Interviewer: The target is a NIPSNAP family containing protein from Pseudomonadota. Its site combines strands with neighbouring helices, and the binder is a 68-residue minibinder.

Target sequence: MLLDVRTYKIKPGCMAPHLELYGRLGYPVQLKYLGEPLCFAQAETGELNSIVHVWVYDSAADREQKRGRMAQDPDWKNYLSESARAGYILEQKNSLMTPTAFAPPIPKRSI

Starting binder: MELTEKEREAREASEEFLRRYKSPGLSEEDLFQEFLEFFGLLGDLDEEELAIYKRIFAEVVAEREAAQ

Predicted starting complex, target first:
């Protein structure tokens, strides 16, 4: 099992329009190819204007295949183009992680 | 065919990406895919342009790692 932990820093004042754009154009495509995320949250305190997504895969190969299929979808390309044009995302961080022996049960993506 | 302007564009984008994207330890191939997605370039580059971007990106990544 592989976790793709993605953190985004959003331009101050742009969280609401970012979430609107992503929710309309980006999230439906990711749901179609990746399934439901384990976590999808925005900062309440700490590092302001940040969000975290956590995606679950069976393996690195599974992640590569699913993201590869998503990359072929014109709707994903459209979201990425609109997001780049909007400029809401200032920084991004990705961490690939594996569950520890003490992890609570993590829902497995079946597709 | 090589385009000096296209190489400059690729270098500037690659350097900006590495300033704004904080994920050391990804494979070069994964990192290049993230680069294309970050700037909305996925599907926007023809085969020749993609080859230029991939080569220049790899050079910039190697330079950044050598400087650490």
């Amino acid at each position: 099992m592989l976790l793709d932990v993605r953190t985004y820093k959003i331009k101050p004042g742009c969280m609401a329009p970012h979430l609107e754009l992503y929710g309309r154009l980006g999230y439906p495509v990711q749901l179609k190819y990746l399934g439901e995320p384990l976590c999808f949250a925005q900062a309440e305190t700490g590092e302001l204007n940040s969000i975290v997504h956590v995606w679950v895969y069976d393996s690195a190969a599974d992640r590569e295949q699913k993201r590869g299929r998503m990359a072929q979808d014109p709707d994903w390309k459209n979201y990425l183009s609109e997001s780049a044009r909007a400029g809401y995302i200032l920084e991004q961080k990705n961490s690939l992680m594996t569950p520890t022996a003490f992890a609570p049960p993590i829902p497995k993506r079946s597709i | 065919m090589e385009l000096t302007e296209k190489e400059r564009e690729a270098r500037e984008a690659s350097e900006e990406f590495l300033r704004r994207y904080k994920s050391p330890g990804l494979s070069e191939e994964d990192l290049f895919q993230e680069f294309l997605e970050f700037f909305g370039l996925l599907g926007d580059l023809d085969e020749e342009e993609l080859a230029i971007y991939k080569r220049i990106f790899a050079e910039v990544v190697a330079e950044r790692e050598a400087a650490q």

How do they meet?

Designer: Binder residues 20 to 23 run along the target's Ile89 to Asn94, mostly a strand. Acidic residues on the binder's second helix face target Arg6, Arg63 and Arg67, and binder Leu42 rests against a helical patch. These structures, and every gain, loss or lack of change, are computed estimates rather than measurements.

Interviewer: What does changing binder Thr4 to Glu do?

Designer: Thr4 lies in a loop with no lasting target contact. Predicted binding is unchanged. Glu makes no steady contact either, which probably explains it, and the starting design stays.

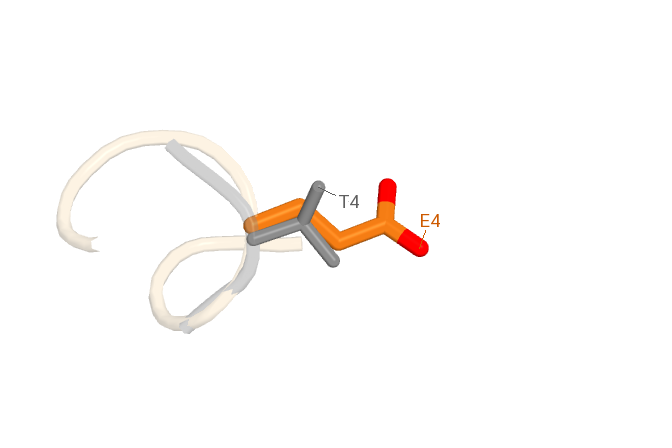
Thr4 to Glu, with the old side chain gray and the new one orange; target residues, blue in close-ups, are too distant to appear. The close-ups each come from a single predicted structure, whose polar contacts are dashed; the text goes by what most predictions agree on, which may be fewer bonds.

Interviewer: And Glu34 to Ile with Glu37 to Arg?

Designer: Both sit on the second helix. Glu34 forms salt bridges with target Arg6, Arg63 and Arg67, while Glu37 pairs with Arg67 and leans on target Leu80. Predicted binding is sharply reduced, and no reliable pose emerges. Removing negative charges and adding a positive one beside arginines probably turns attraction into repulsion.

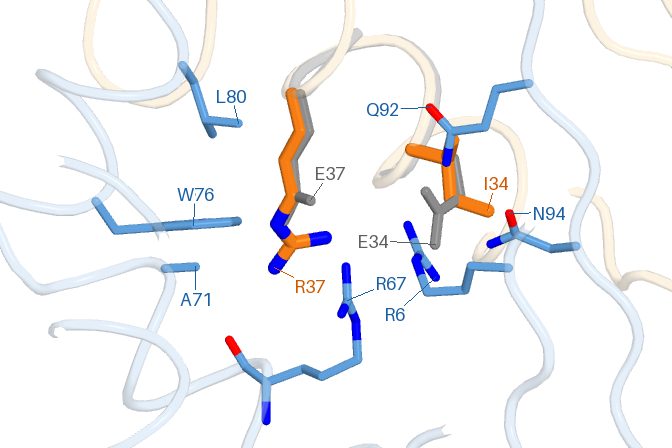
Glu34 to Ile and Glu37 to Arg, overlaid on the earlier pose near target Arg6, Arg67 and Leu80.

Interviewer: What about Arg20 to Phe with Asp30 to Glu?

Designer: Arg20, on the first helix, hydrogen-bonds to the backbone of target Ile89 and Leu90, and its own backbone pairs with target Gln92. Asp30, on the second helix, bridges to target Arg63. This variant is predicted to bind far more weakly, with no dependable placement. Phe cannot make arginine's side-chain hydrogen bonds, a plausible cause.

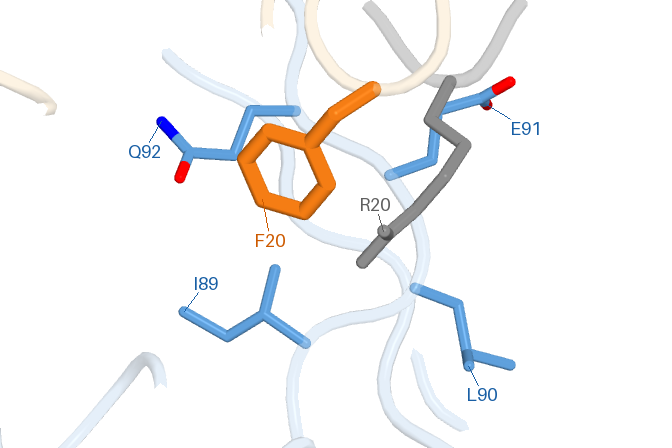
Arg20 to Phe beside target Ile89, Leu90 and Gln92.

Interviewer: Suppose Arg20 goes to Lys and Lys22 to Leu?

Designer: Lys22, in the loop after Arg20, pairs backbones with target Gln92 and lies against target Lys93. Predicted binding is greatly reduced, and the pose is uncertain. Positive charge alone may not replace arginine's branched hydrogen-bonding group, though Leu22 could also be responsible.

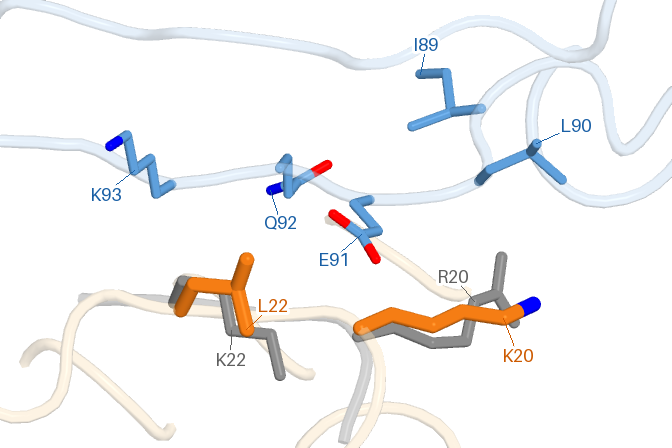
Arg20 to Lys and Lys22 to Leu along target Ile89 to Lys93.

Interviewer: How about Arg20 to Gly with Phe38 to Gln?

Designer: Phe38, on the second helix, contacts target Gln92, as Arg20 does. Again predicted binding is much reduced, without a settled pose. Gly removes a side chain and can loosen a helix, while Gln replaces a hydrophobic ring with a polar group; either could matter.

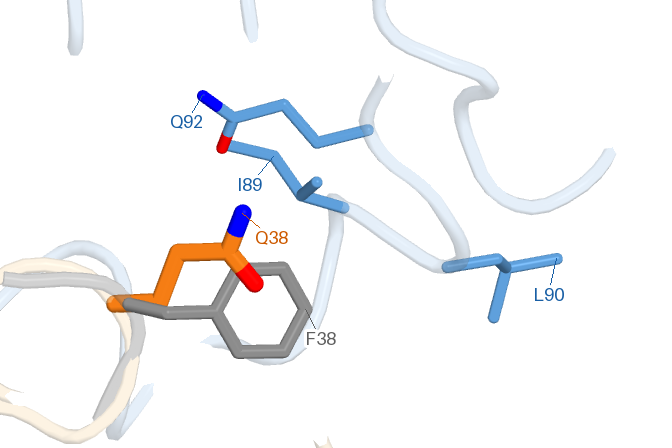
Phe38 to Gln, overlaid on the earlier pose near target Ile89, Leu90 and Gln92.

Interviewer: And Tyr21 to Phe with Asp30 to Glu?

Designer: Loop residue Tyr21 rests on target Gln92 and hydrogen-bonds to target Asn94; Asp30 pairs with target Arg63. Predicted binding is improved, making this the best design so far. Phe21 lies against Gln92 and Asn94, and Glu30 keeps the salt bridge. Binder Leu26 loses contact with target Leu96, and binder Glu34 with Arg63. The ring may matter more than its hydroxyl, or the longer acid may reach Arg63 more comfortably. Both substitutions carry forward.

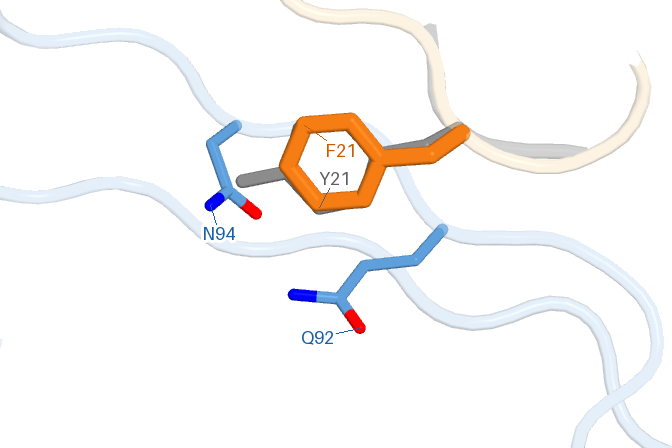
Tyr21 to Phe beside target Gln92 and Asn94.

Interviewer: From there, what about Glu37 to Phe with Gly40 to Lys?

Designer: Glu37 meets target Arg67 and Leu80, and loop residue Gly40 grazes target Leu80, Ser81 and Ala84. The variant is predicted to bind much more weakly and has no trustworthy pose. Losing the salt bridge may be costly, and Lys may crowd a spot suited to glycine.

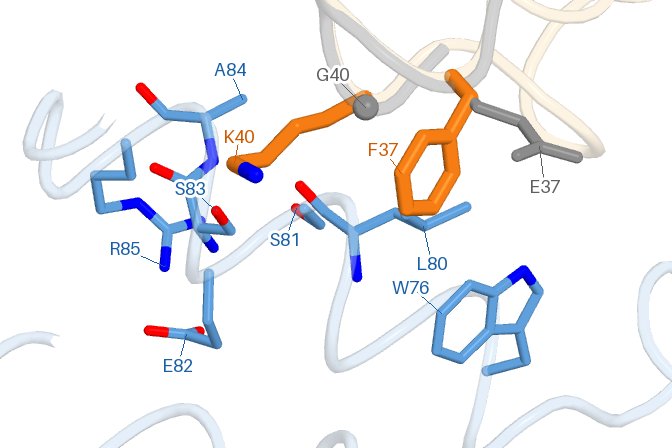
Glu37 to Phe and Gly40 to Lys, overlaid on the earlier pose near target Leu80, Ser81 and Ala84.

Interviewer: Lys22 to Tyr with Phe38 to Leu?

Designer: Lys22 now pairs backbones with target Gln92 and Asn94, while Phe38 brushes target Ala84, Ile89, Leu90 and Gln92. Predicted binding is strongly reduced, leaving the placement unclear. Tyr might disturb the strand pairing, or Leu might fill the ring's space poorly.

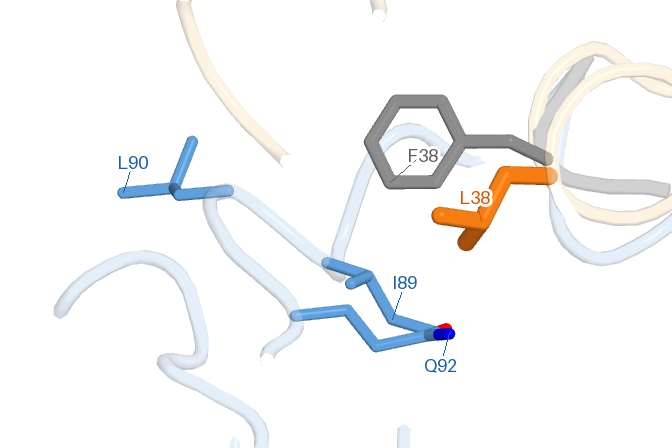
Phe38 to Leu near target Ile89, Leu90 and Gln92.

Interviewer: What does Glu34 to Pro do?

Designer: Here Glu34 bridges to target Arg6 and Arg67. Predicted binding is greatly reduced by this substitution alone, and no convincing pose remains. Proline both removes the charge and tends to break helices, so the loss may reflect shape as well as salt bridges.

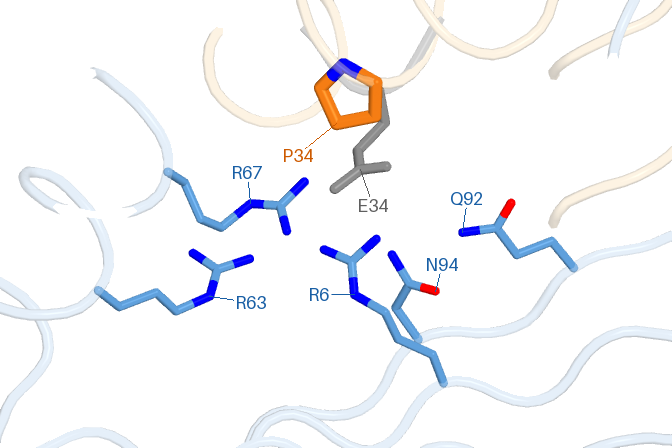
Glu34 to Pro, overlaid on the earlier pose near target Arg6, Arg63 and Arg67.

Interviewer: And Phe21 to Tyr with Leu42 to Phe?

Designer: Phe21 covers target Gln92 and Asn94, and loop residue Leu42 nestles against target Ala71, Lys77 and Leu80. This pair is predicted to bind far more weakly. Yet both positions keep their partners, Tyr21 and binder Ser23 gain hydrogen bonds to Asn94, and extra salt bridges appear. The contacts don't explain the loss, though the hydroxyl or the bulkier Phe42 may fit less well.

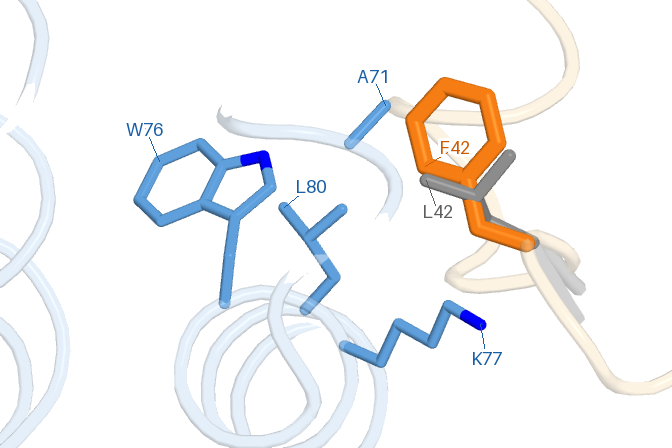
Leu42 to Phe among target Ala71, Trp76, Lys77 and Leu80.

Interviewer: What about Phe38 to Met?

Designer: Phe38 only skims the target around Ala84 and Gln92. Predicted binding is unchanged, so Phe stays. Met still grazes those residues; binder Glu34 gains a hydrogen bond to target Asn94, while binder Lys22 loses its backbone bond there. A flexible hydrophobic side chain can apparently stand in for the ring.

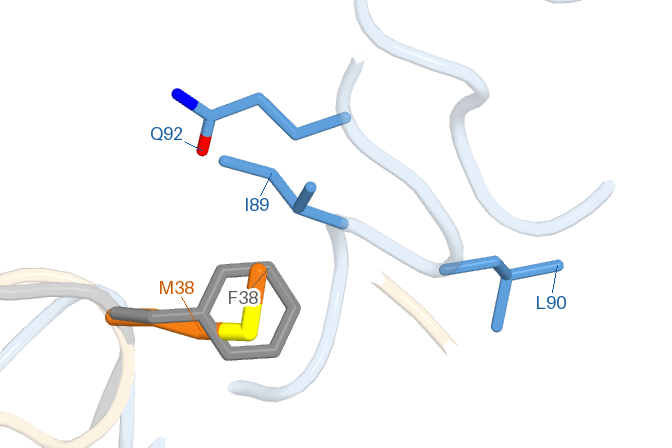
Phe38 to Met near target Ile89, Leu90 and Gln92.

Interviewer: Lys22 to Glu with Gln33 to Ile?

Designer: Lys22 lies against target Lys93, and Gln33, on the second helix, just reaches target Ala71. Predicted binding is reduced. Glu22 keeps the backbone pairing and adds a salt bridge to Lys93, and binder Glu34 regains target Arg63. However, Ile33 has no steady contact, and binder Leu42 loses target Lys77. Those losses may outweigh the new charge pairs.

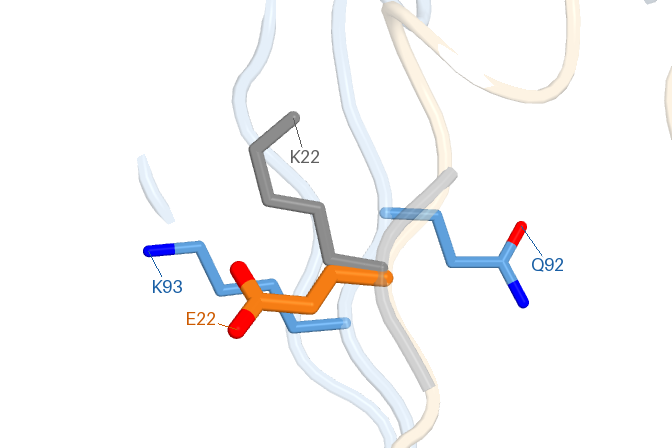
Lys22 to Glu beside target Gln92 and Lys93.

Interviewer: How does Phe21 to Leu with Gln33 to Met fare?

Designer: Phe21 spans target Gln92 and Asn94, and Gln33 lightly meets target Ala71. The variant is predicted to bind much more weakly. Leu21 touches only Gln92, Met33 finds no stable partner, and binder Lys22 loses its backbone bond to Asn94, although contacts appear elsewhere. A flat ring at 21 may help seat the loop along the strand.

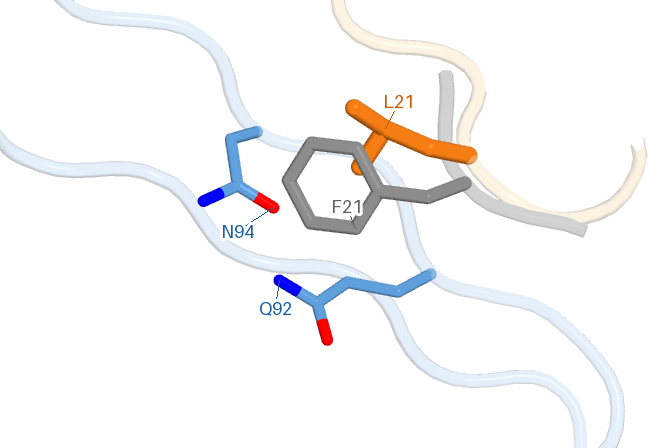
Phe21 to Leu beside target Gln92 and Asn94.

Interviewer: And Arg20 to His with Lys22 to His?

Designer: Together these hold the target's backbone between Ile89 and Asn94. Predicted binding is severely reduced, with no clear pose. His is probably too short to replace Arg20, although the substitutions cannot be judged separately.

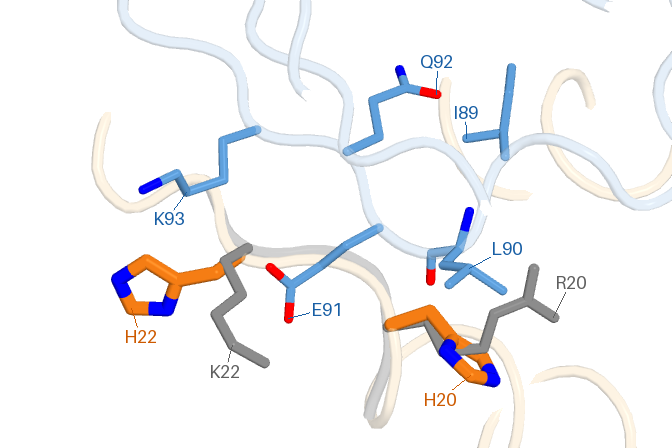
Arg20 to His and Lys22 to His along target Ile89 to Lys93.

Interviewer: What does Asp44 to Gln do?

Designer: Asp44 is a loop residue without persistent target contact. The variant is predicted to bind more tightly and becomes the best design so far. Gln44 has no steady partner either, so contacts offer no explanation; an effect on loop shape or overall charge is possible.

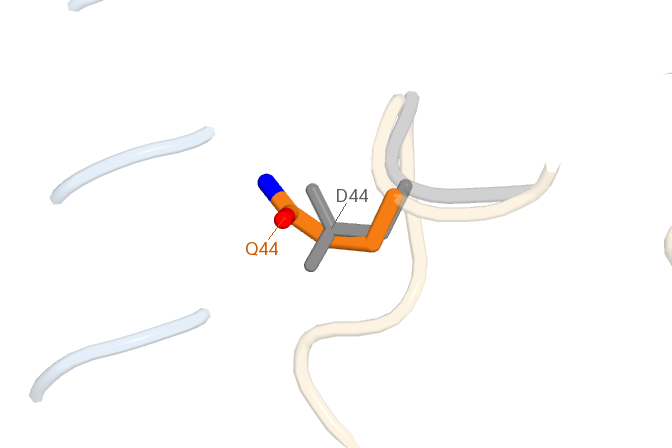
Asp44 to Gln, with no target residue near enough to draw.

Interviewer: Phe38 to His with Phe39 to Glu?

Designer: On the second helix, Phe38 rests against target Gln92 and Phe39 brushes target Ala84. Predicted binding is heavily reduced, and the pose is unresolved. Polar replacements may undermine the binder's own hydrophobic packing as well as the interface.

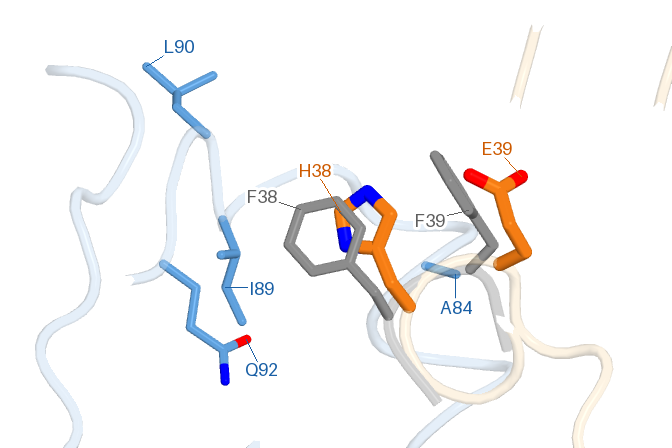
Phe38 to His and Phe39 to Glu, overlaid on the earlier pose near target Ala84, Ile89 and Gln92.

Interviewer: What about Glu2 to Thr with Ser23 to Ala?

Designer: Both are in loops. Glu2 has no lasting contact, while Ser23 touches target Asn94 and hydrogen-bonds to its backbone. Predicted binding is improved, and both join the best design so far. Ala23 still lies against Asn94, and Thr2 has no steady partner. The serine's hydrogen bond seems dispensable, but neither substitution can take sole credit.

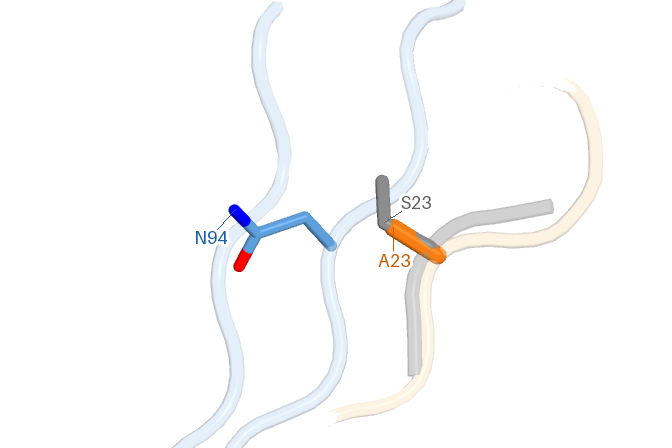
Ser23 to Ala beside target Asn94.

Interviewer: And Glu29 to Ser?

Designer: Glu29 sits on the second helix without a regular target partner. Predicted binding is unchanged, so Glu stays. Ser also finds none, suggesting this acid contributes little to the interface.

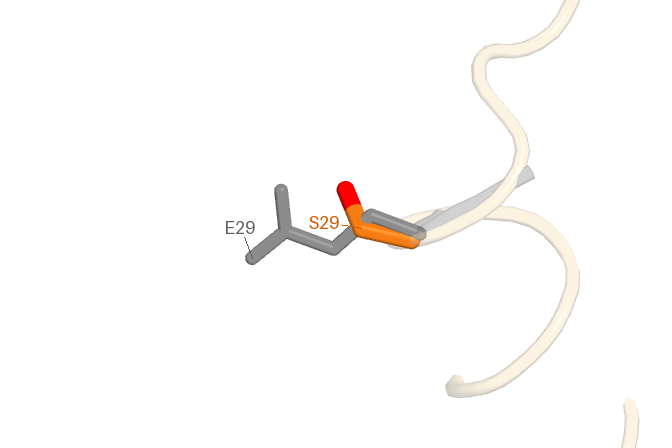
Glu29 to Ser, with no target residue close enough to show.

Interviewer: Which design is best overall?

Designer: The one combining Glu2 to Thr, Tyr21 to Phe, Ser23 to Ala, Asp30 to Glu and Asp44 to Gln. It is predicted to bind far more tightly than the start, with a confidently modelled interface.

Its sequence: MTLTEKEREAREASEEFLRRFKAPGLSEEELFQEFLEFFGLLGQLDEEELAIYKRIFAEVVAEREAAQ

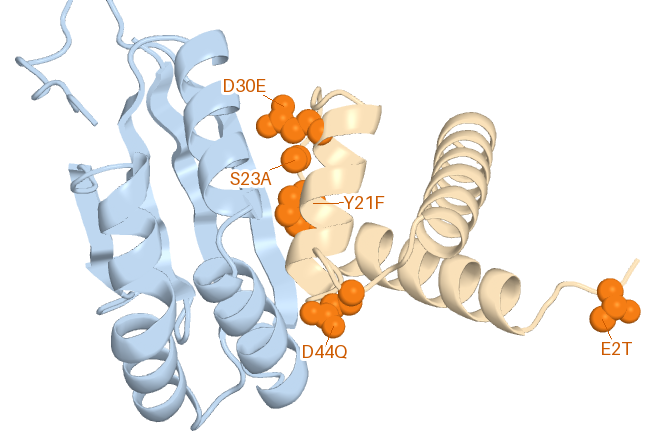
The whole final complex, with the target pale blue, the binder pale orange and side chains that differ from the start as orange spheres.

Interviewer: So what does this target want from a binder?

Designer: Along the target's strand, the predictions favor binder Arg20 for hydrogen bonds to the backbone, Phe21 over target Gln92 and Asn94, backbone pairing through Lys22, and a small Ala23. Opposite the target's arginines, they favor glutamates at binder positions 30, 34 and 37. They also favor Leu42 against the helical patch and Phe or Met at 38.

They argue against replacing Arg20, stripping those acids, putting proline in the second helix, enlarging Leu42 or making positions 38 and 39 polar, though most of that evidence comes from paired substitutions. Extra salt bridges or hydrogen bonds alone do not ensure tighter predicted binding.